# Fitting an antibody Fv to a helix-and-loop site on a UBA-like domain

This site asks a binder to cover greasy helix surfaces while also satisfying the charged side chains and exposed backbone beside them. It belongs to a nascent polypeptide-associated complex subunit alpha-like UBA domain-containing protein from rosids. All structures and binding outcomes here are predicted, and none is measured.

Target: MSSLTAILLDRVLEGKIEGTISSSFWLVLTCTSLVLFGREKELAAVKINAADVDIIANKLELDRKVAERTLREHKGDAVAAIRSLLQ

Starting Fv: VH: DVQLVESGGGLVQPGGSRKLSCAASGFTFSSYGMHWVRQAPEMGLEWVAYIRYDGSTKYYGDTVKGRFTISRDNPKNTLFLQMTSLRSEDTAMYYCARVFRTERVSVGGMDYWGQGTSVTVSS VL: NIMLTQSPSSLAVSAGERVTMSCKSTQSDSSLIQSLLTLAWYQQKPGQSPKLLIYWASTRYSGVPDRFTGSGSGTDFTLTINSVQPEDLAVYYCHQDFDPSTFGGGTKLEIK

The predicted pose of the binder on its target:
Amino acid sequence: MSSLTAILLDRVLEGKIEGTISSSFWLVLTCTSLVLFGREKELAAVKINAADVDIIANKLELDRKVAERTLREHKGDAVAAIRSLLQ
Amino acid sequence: DVQLVESGGGLVQPGGSRKLSCAASGFTFSSYGMHWVRQAPEMGLEWVAYIRYDGSTKYYGDTVKGRFTISRDNPKNTLFLQMTSLRSEDTAMYYCARVFRTERVSVGGMDYWGQGTSVTVSS
Amino acid sequence: NIMLTQSPSSLAVSAGERVTMSCKSTQSDSSLIQSLLTLAWYQQKPGQSPKLLIYWASTRYSGVPDRFTGSGSGTDFTLTINSVQPEDLAVYYCHQDFDPSTFGGGTKLEIK
């Protein structure tokens, strides 16, 4: 689940949206979830080099899943991924 | 308040064994990679070994590979160096050092060093 | 493994003078490692443990005086002390931690 979906659900659970939840609110939640699910599917399809994941995880002392996701977020560009982690 | 205190050095015969300890305090030991670095008398620094914060990855210098084993006990905040088949060339001051780390990543330096423990390999 | 060569092996200067010392690395076969090779500099005063001065080639560690400046990239790196103080008497080491970890041979700085 993306952070946007979690924020919206948290506001509903805390009662910060008053009154009856409308059809428009549920439509926004559904569309947001579908967009975020599509983003996760696109990221999972990015081709990455396993050796680059190993270098990032071991040299920067990161969880391997974090290194892999960062590499995917930068379209497999290991230099860009590392630079984003050093900022 | 970060402290690293090495112990376990002393005089050892060639071919002998010795286990060094490094007691860590003042920081979350299990979040940091650790190194052993040695310095022979009147000589420069020589990297000896590295261990990842979770113990999953270890690297060794070529001069000690196969003879030395780095390990850690995270619950006890302790780093170890098991040395075997000791040679006169292993005579040195042995330092433990902490990998410098931001909240997110290690940045490739050693920001805290212990005072060292001396190992002398001599007959 | 990346080897680091420091020069000069020693030098002596008067307080207030500018000092420059060099650290040169062998070139890595990995383009990623070579592109991101980061260098650290350490100061070791007589009878003391080493202290980190510079990381990521040019960033000063906390508490390090701004007279210490690291520069360089690729295979050529430099530590500069703009106005040497008497307390800067030490051996200075460069260090890389990507392949897998090596120190340079050191540069001994003496104050006349």

H: and L: mark the binder's heavy and light chains, each numbered sequentially, and target residues carry no prefix. Each mutant is made from, and compared with, the best design so far, called the parent.

## CDR-L1 and the helical patch

L:Leu32→Phe changes a CDR-L1 residue that rests against Ile55, Ala78, Val79 and Ile82. With this substitution, predicted affinity falls. The mutant has no reliable bound arrangement, perhaps because a broad, rigid ring fits poorly among these aliphatic side chains.

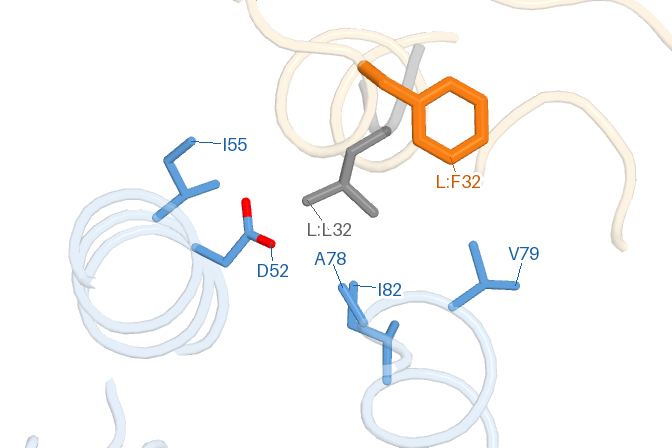
L:Leu32→Phe near Ile55, Ala78, Val79 and Ile82, with the old side chain gray, the new one orange and target residues blue. In every panel, a dashed line is a polar contact in that particular model; the text goes by what most predictions agree on, which may be fewer bonds.

L:Leu32→Ile alters the same leucine on the same patch. The modelled result is a gain, and this mutant becomes the parent. Isoleucine keeps Ile55 and Ala78 and trades Val79 and Ile82 for Asp52, while L:Ile33 reaches Lys59. Size is unchanged, so branching nearer the backbone probably seats the loop better.

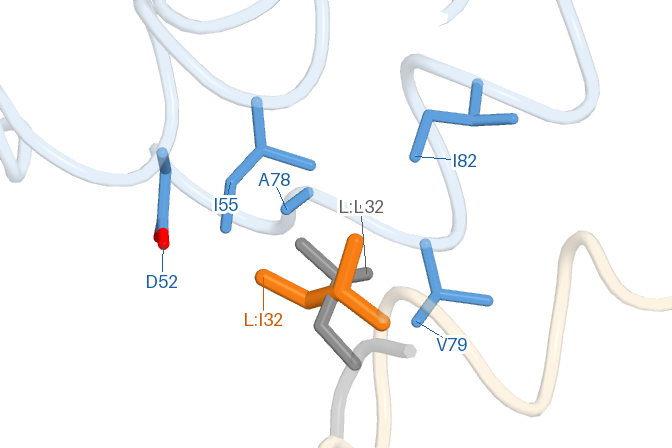
L:Leu32→Ile with Asp52, Ile55, Ala78, Val79 and Ile82.

## CDR-H2 and the target backbone

H:Arg52→Tyr replaces a CDR-H2 arginine that hydrogen-bonds to the backbone of Ala57 and Leu62, close to the like-charged Arg64. It is expected to lower affinity sharply. No dependable complex emerges. A stiff aromatic side chain may be unable to follow the path of the flexible arginine.

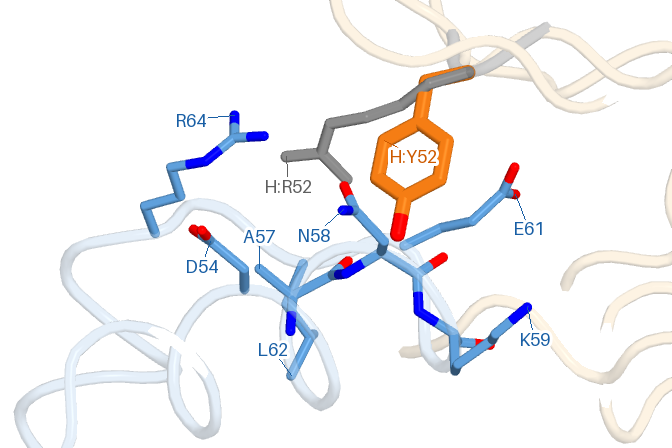
H:Arg52→Tyr overlaid on the parent's pose, near Ala57, Leu62 and Arg64.

## Around CDR-L1 and CDR-H3

L:Ser35→Leu enlarges a CDR-L1 residue lying against Val79. Predicted affinity drops. The leucine finds no lasting contact, L:Ile32 loses Asp52 and Ile55, and L:Ile33 loses Lys59. New hydrogen bonds from H:Arg101 to the Leu60 backbone and from H:Ser106 to Glu61 do not compensate. The added bulk seems to displace the loop.

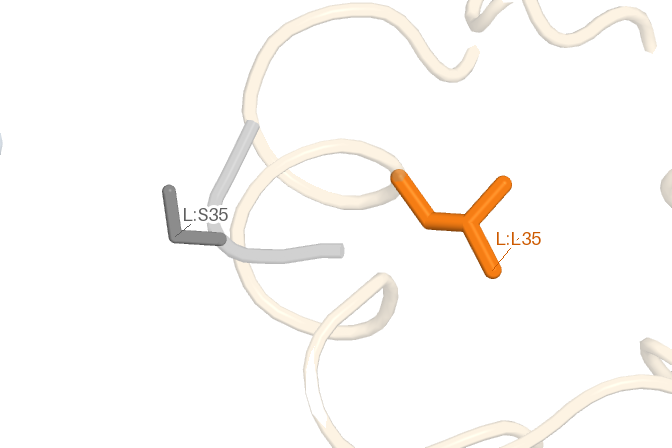
L:Ser35→Leu with the parent overlaid on the mutant's pose and no target residue near enough to draw.

H:Ser106→Glu, L:Ser35→Asn and L:Pro100→Arg come together. H:Ser106 in CDR-H3 shares a backbone hydrogen bond with Leu60 and sits against Leu60 and Glu61. L:Ser35 meets Val79, and L:Pro100 in CDR-L3 grazes Lys59. The computed result is a large loss, with no trustworthy placement on the target. Glutamate near Glu61 and arginine near Lys59 could each repel, but the three effects cannot be separated.

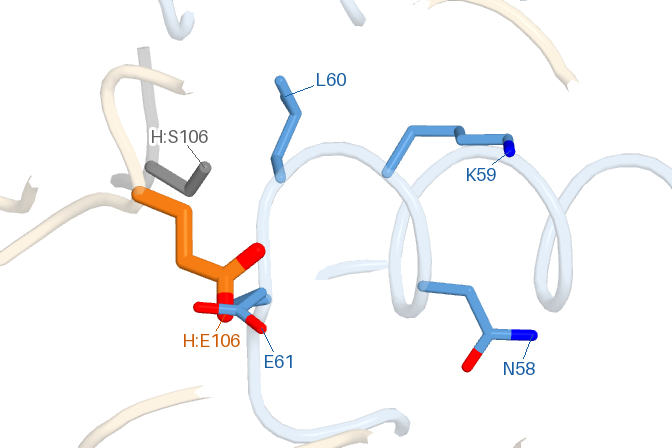
H:Ser106→Glu overlaid on the parent's pose, near Lys59, Leu60 and Glu61.

H:Ser106→Gly, H:Val107→Ala and L:Ser35→Ala trim the same two serines, beside Leu60 and Val79 respectively, and a valine with no stable contact. The set is expected to raise affinity and is carried forward. H:Gly106 keeps the backbone bond, H:Ala107 brushes Lys59, Leu60 and Leu86, and L:Ala35 meets Ile82. H:Val105 gains Leu85, although L:Ile32 loses Asp52 and L:Ile33 loses Lys59. Smaller side chains may let both loops settle closer.

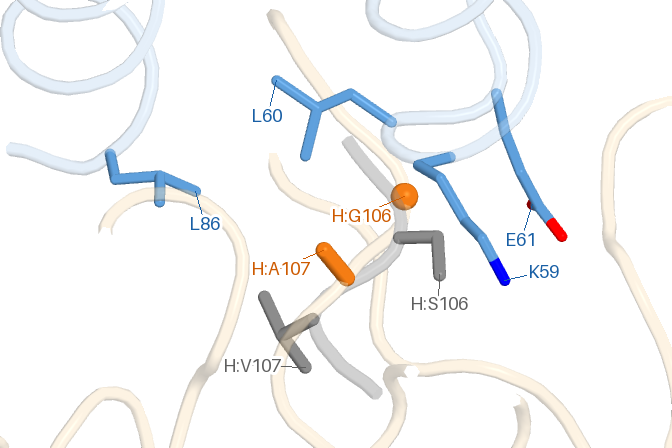
H:Ser106→Gly and H:Val107→Ala with Lys59, Leu60, Glu61 and Leu86.

H:Gly106→Ser, H:Ala107→Val and L:Ile32→Leu restore three starting residues. In the parent, the glycine bonds to Leu60, the alanine skims the nearby surface, and the isoleucine contacts Ile55 and Ala78. Modelled affinity falls. The serine adds a hydrogen bond to Glu61 and the leucine adds Val79, but the valine has no lasting contact and H:Val99 loses Glu61. Extra contacts need not mean a better fit. The loss agrees with the earlier preference for L:Ile32, though the CDR-H3 pair may contribute.

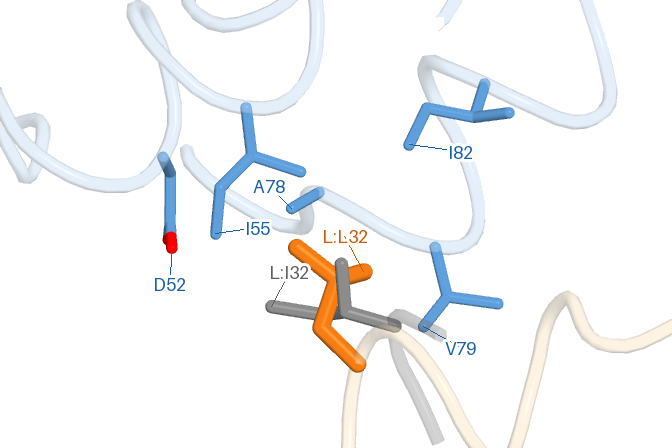
L:Ile32→Leu with Ile55, Ala78, Val79 and Ile82.

## The light-chain rim

L:Asp99→Arg reverses the charge of a CDR-L3 residue that only grazes Lys59. Predicted binding is about level with the parent, which stays. The arginine merely brushes Ile55, suggesting that this position is too peripheral for charge to matter much.

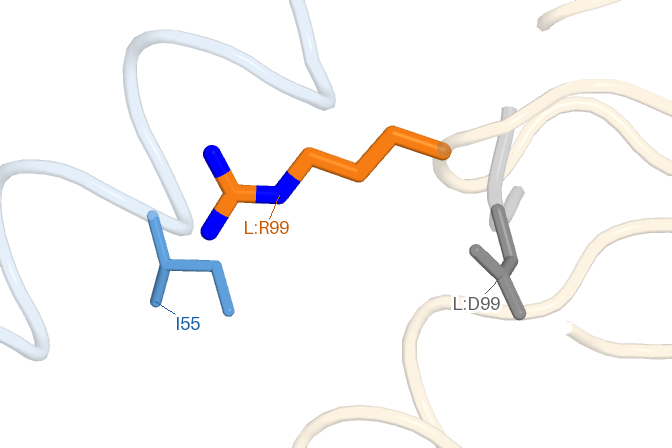
L:Asp99→Arg beside Ile55.

L:Leu37→Ile changes a CDR-L1 residue with no persistent target contact. It is expected to raise affinity, and the mutant becomes the parent. The isoleucine makes no persistent contact either, so contacts do not explain the gain. An effect on loop shape is possible.

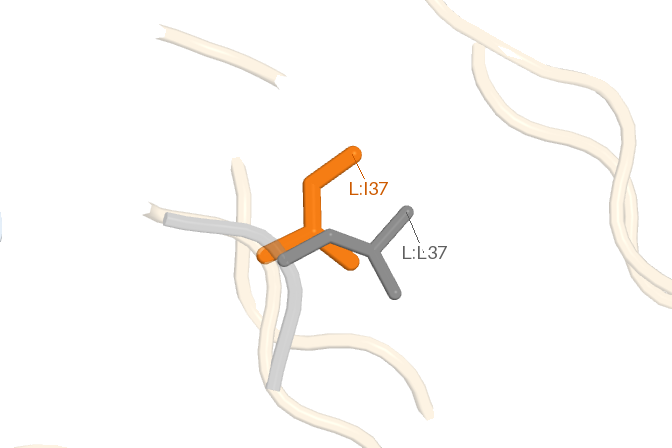
L:Leu37→Ile, with no target residue near enough to draw.

## Around Glu61, Lys59 and Leu86

H:Tyr32→Asn, H:Arg101→His and L:Asp99→Tyr span three loops. The CDR-H1 tyrosine skims Glu61, the CDR-H3 arginine hydrogen-bonds to its backbone, and the aspartate has no regular contact in this parent. Computed affinity rises, and all three are kept. H:His101 hydrogen-bonds to the Glu61 side chain, and L:Asp97 comes against Lys59. H:Asn32 and L:Tyr99 only brush Glu61 and Lys59, respectively. The histidine bond is a plausible contributor, but no mutant isolates it.

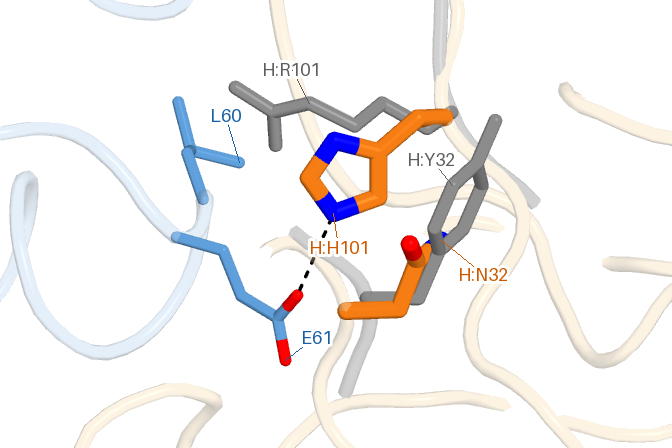
H:Arg101→His and H:Tyr32→Asn with Leu60 and Glu61.

H:Gly33→Ala, L:Trp56→Phe and L:Phe98→Leu alter three contact residues. The CDR-H1 glycine bonds to Glu61 through its backbone, the CDR-L2 tryptophan covers Leu86 and Gln87, and the CDR-L3 phenylalanine lies on Ile55 and Lys59. The prediction is a loss relative to the parent. H:Ala33 lacks the backbone bond, and H:Val99 and H:His101 also lose Glu61. L:Phe56 retains only Leu86, while L:Leu98 hardly reaches Lys59. Crowding at Glu61 and reduced aromatic coverage could both be responsible.

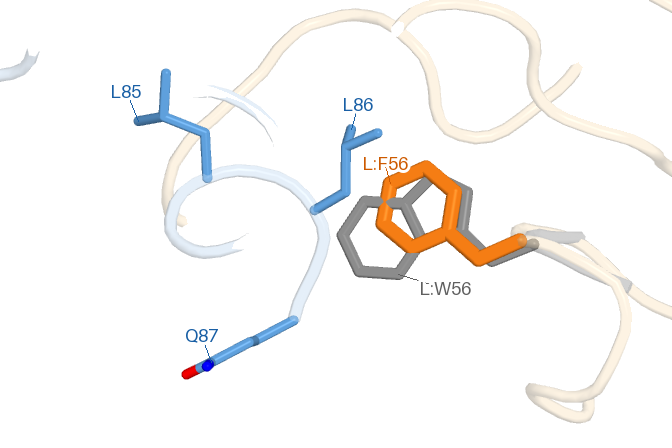
L:Trp56→Phe with Leu85, Leu86 and Gln87.

L:Thr38→His replaces a CDR-L1 residue resting on Leu86. It is expected to lower affinity greatly. The histidine keeps Leu86 and hydrogen-bonds to Lys59, but H:Gly106 loses its bond to Leu60, and H:Arg104 loses Ser84 and Leu85. H:Ser56 and H:Thr57 now bond to Arg64, which also lies close to the like-charged H:Arg52. The ring apparently shifts the target away from CDR-H3.

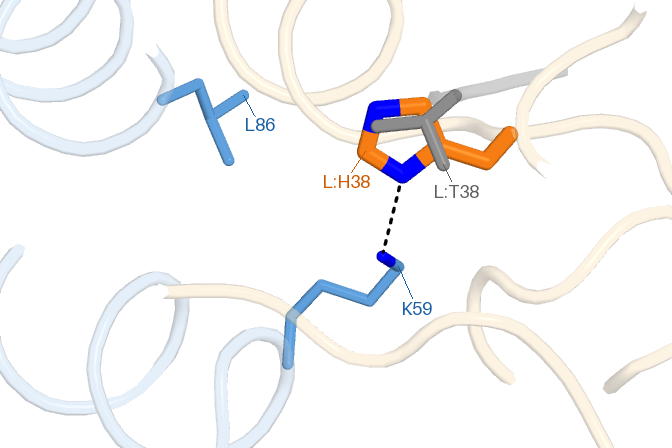
L:Thr38→His with Lys59 and Leu86.

## CDR-H1 and CDR-H2

H:Gly33→Gln adds a side chain where the backbone bonds to Glu61. Predicted affinity declines. Glutamine contacts and hydrogen-bonds to Glu61 itself, but H:Tyr50 no longer lies against that residue, and H:Arg52 loses its bonds to Ala57 and Asn58. Any side chain here may crowd the glutamate's pocket, as the alanine-containing mutant also suggests.

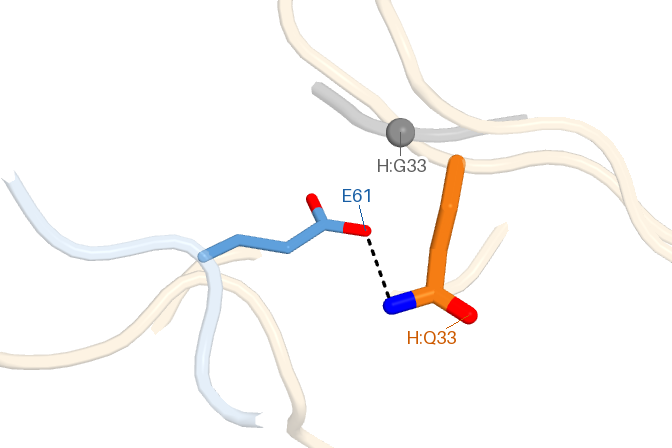
H:Gly33→Gln beside Glu61.

H:Arg52→Met removes hydrogen bonds to Asn58 and to the backbone of Ala57 and Leu62. The modelled result is near parity, and the parent stays. Methionine lies against Asn58 and Glu61, while H:Thr57 loses its bond to Asn58. Given the tyrosine result, a slender, flexible shape seems to matter more here than charge.

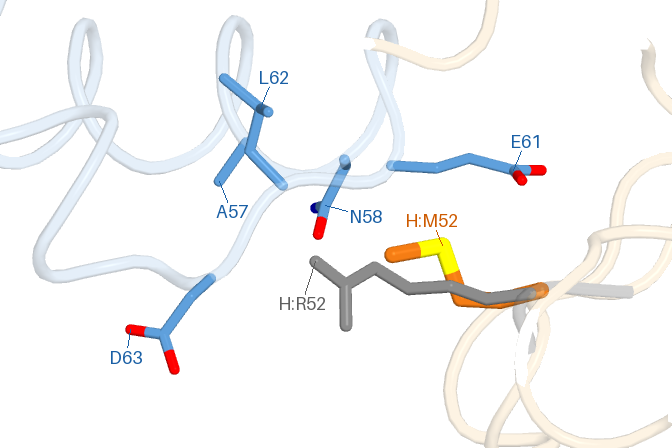
H:Arg52→Met with Ala57, Asn58, Glu61 and Leu62.

H:Asn32→Leu changes a residue in glancing contact with Glu61. It is expected to leave affinity roughly intact, so asparagine remains. Leucine makes equally light contact, which probably explains the tolerance.

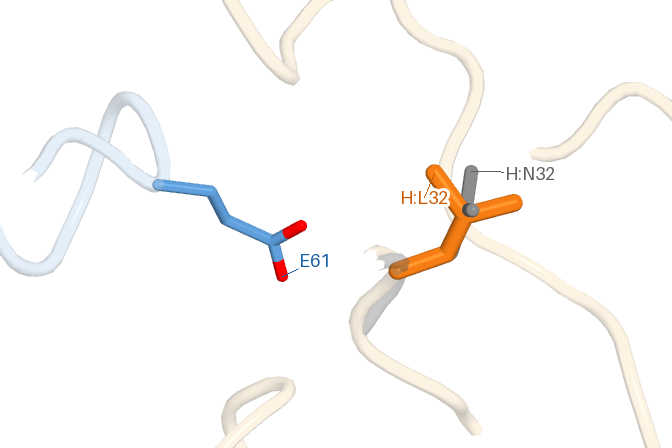
H:Asn32→Leu beside Glu61.

## The resulting interface

The best design carries H:Asn32, H:His101, H:Gly106, H:Ala107, L:Ile32, L:Ala35, L:Ile37 and L:Tyr99. Its interface is confidently modelled, and it is predicted to bind far better than the start.

Final Fv: VH: DVQLVESGGGLVQPGGSRKLSCAASGFTFSSNGMHWVRQAPEMGLEWVAYIRYDGSTKYYGDTVKGRFTISRDNPKNTLFLQMTSLRSEDTAMYYCARVFHTERVGAGGMDYWGQGTSVTVSS VL: NIMLTQSPSSLAVSAGERVTMSCKSTQSDSSIIQALITLAWYQQKPGQSPKLLIYWASTRYSGVPDRFTGSGSGTDFTLTINSVQPEDLAVYYCHQDFYPSTFGGGTKLEIK

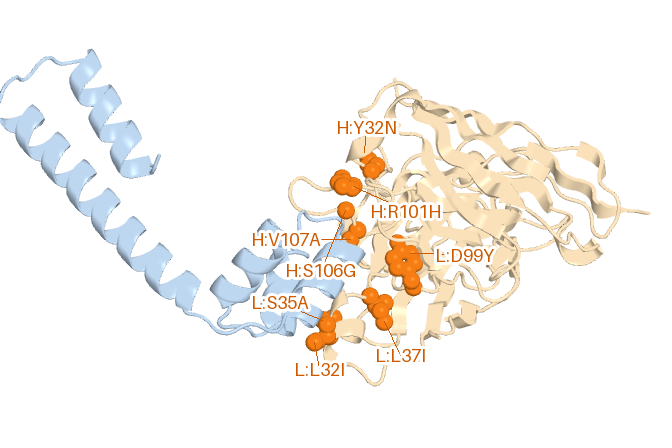
The final complex, with the target pale blue, the binder pale orange and side chains that differ from the start as orange spheres.

## What this target wants

The predictions favor a close-fitting pocket for Glu61, with hydrogen bonds from H:Tyr50, H:His101 and the backbone of H:Gly33, and walls formed by H:Tyr53 and H:Val99. Beside it, H:52 suits a flexible chain, either arginine or methionine. Small residues at H:106 and H:107, favored as part of a set, accompany the backbone bond to Leu60, while H:Arg104 and H:Val105 cover Leu85.

On the helical patch of Ile55, Ala78, Val79 and Ile82, the models favor aliphatic residues: isoleucine at L:32 and a small side chain at L:35, alongside L:Leu36. L:Ile37 helps without direct contact. Compact L:Thr38 and broad L:Trp56 cover Leu86, while Lys59 lies against L:Phe98 and forms a salt bridge with L:Asp97. H:32 and L:99 appear permissive.

The predictions disfavor the rings tried at L:32, L:38 and H:52, bulk at L:35 and side chains at H:33. Like charges beside Glu61 or Lys59 are suspect, though only the tolerated, peripheral L:Arg99 is tested alone. Above all, they disfavor a new hydrogen bond that comes at the cost of the surrounding fit.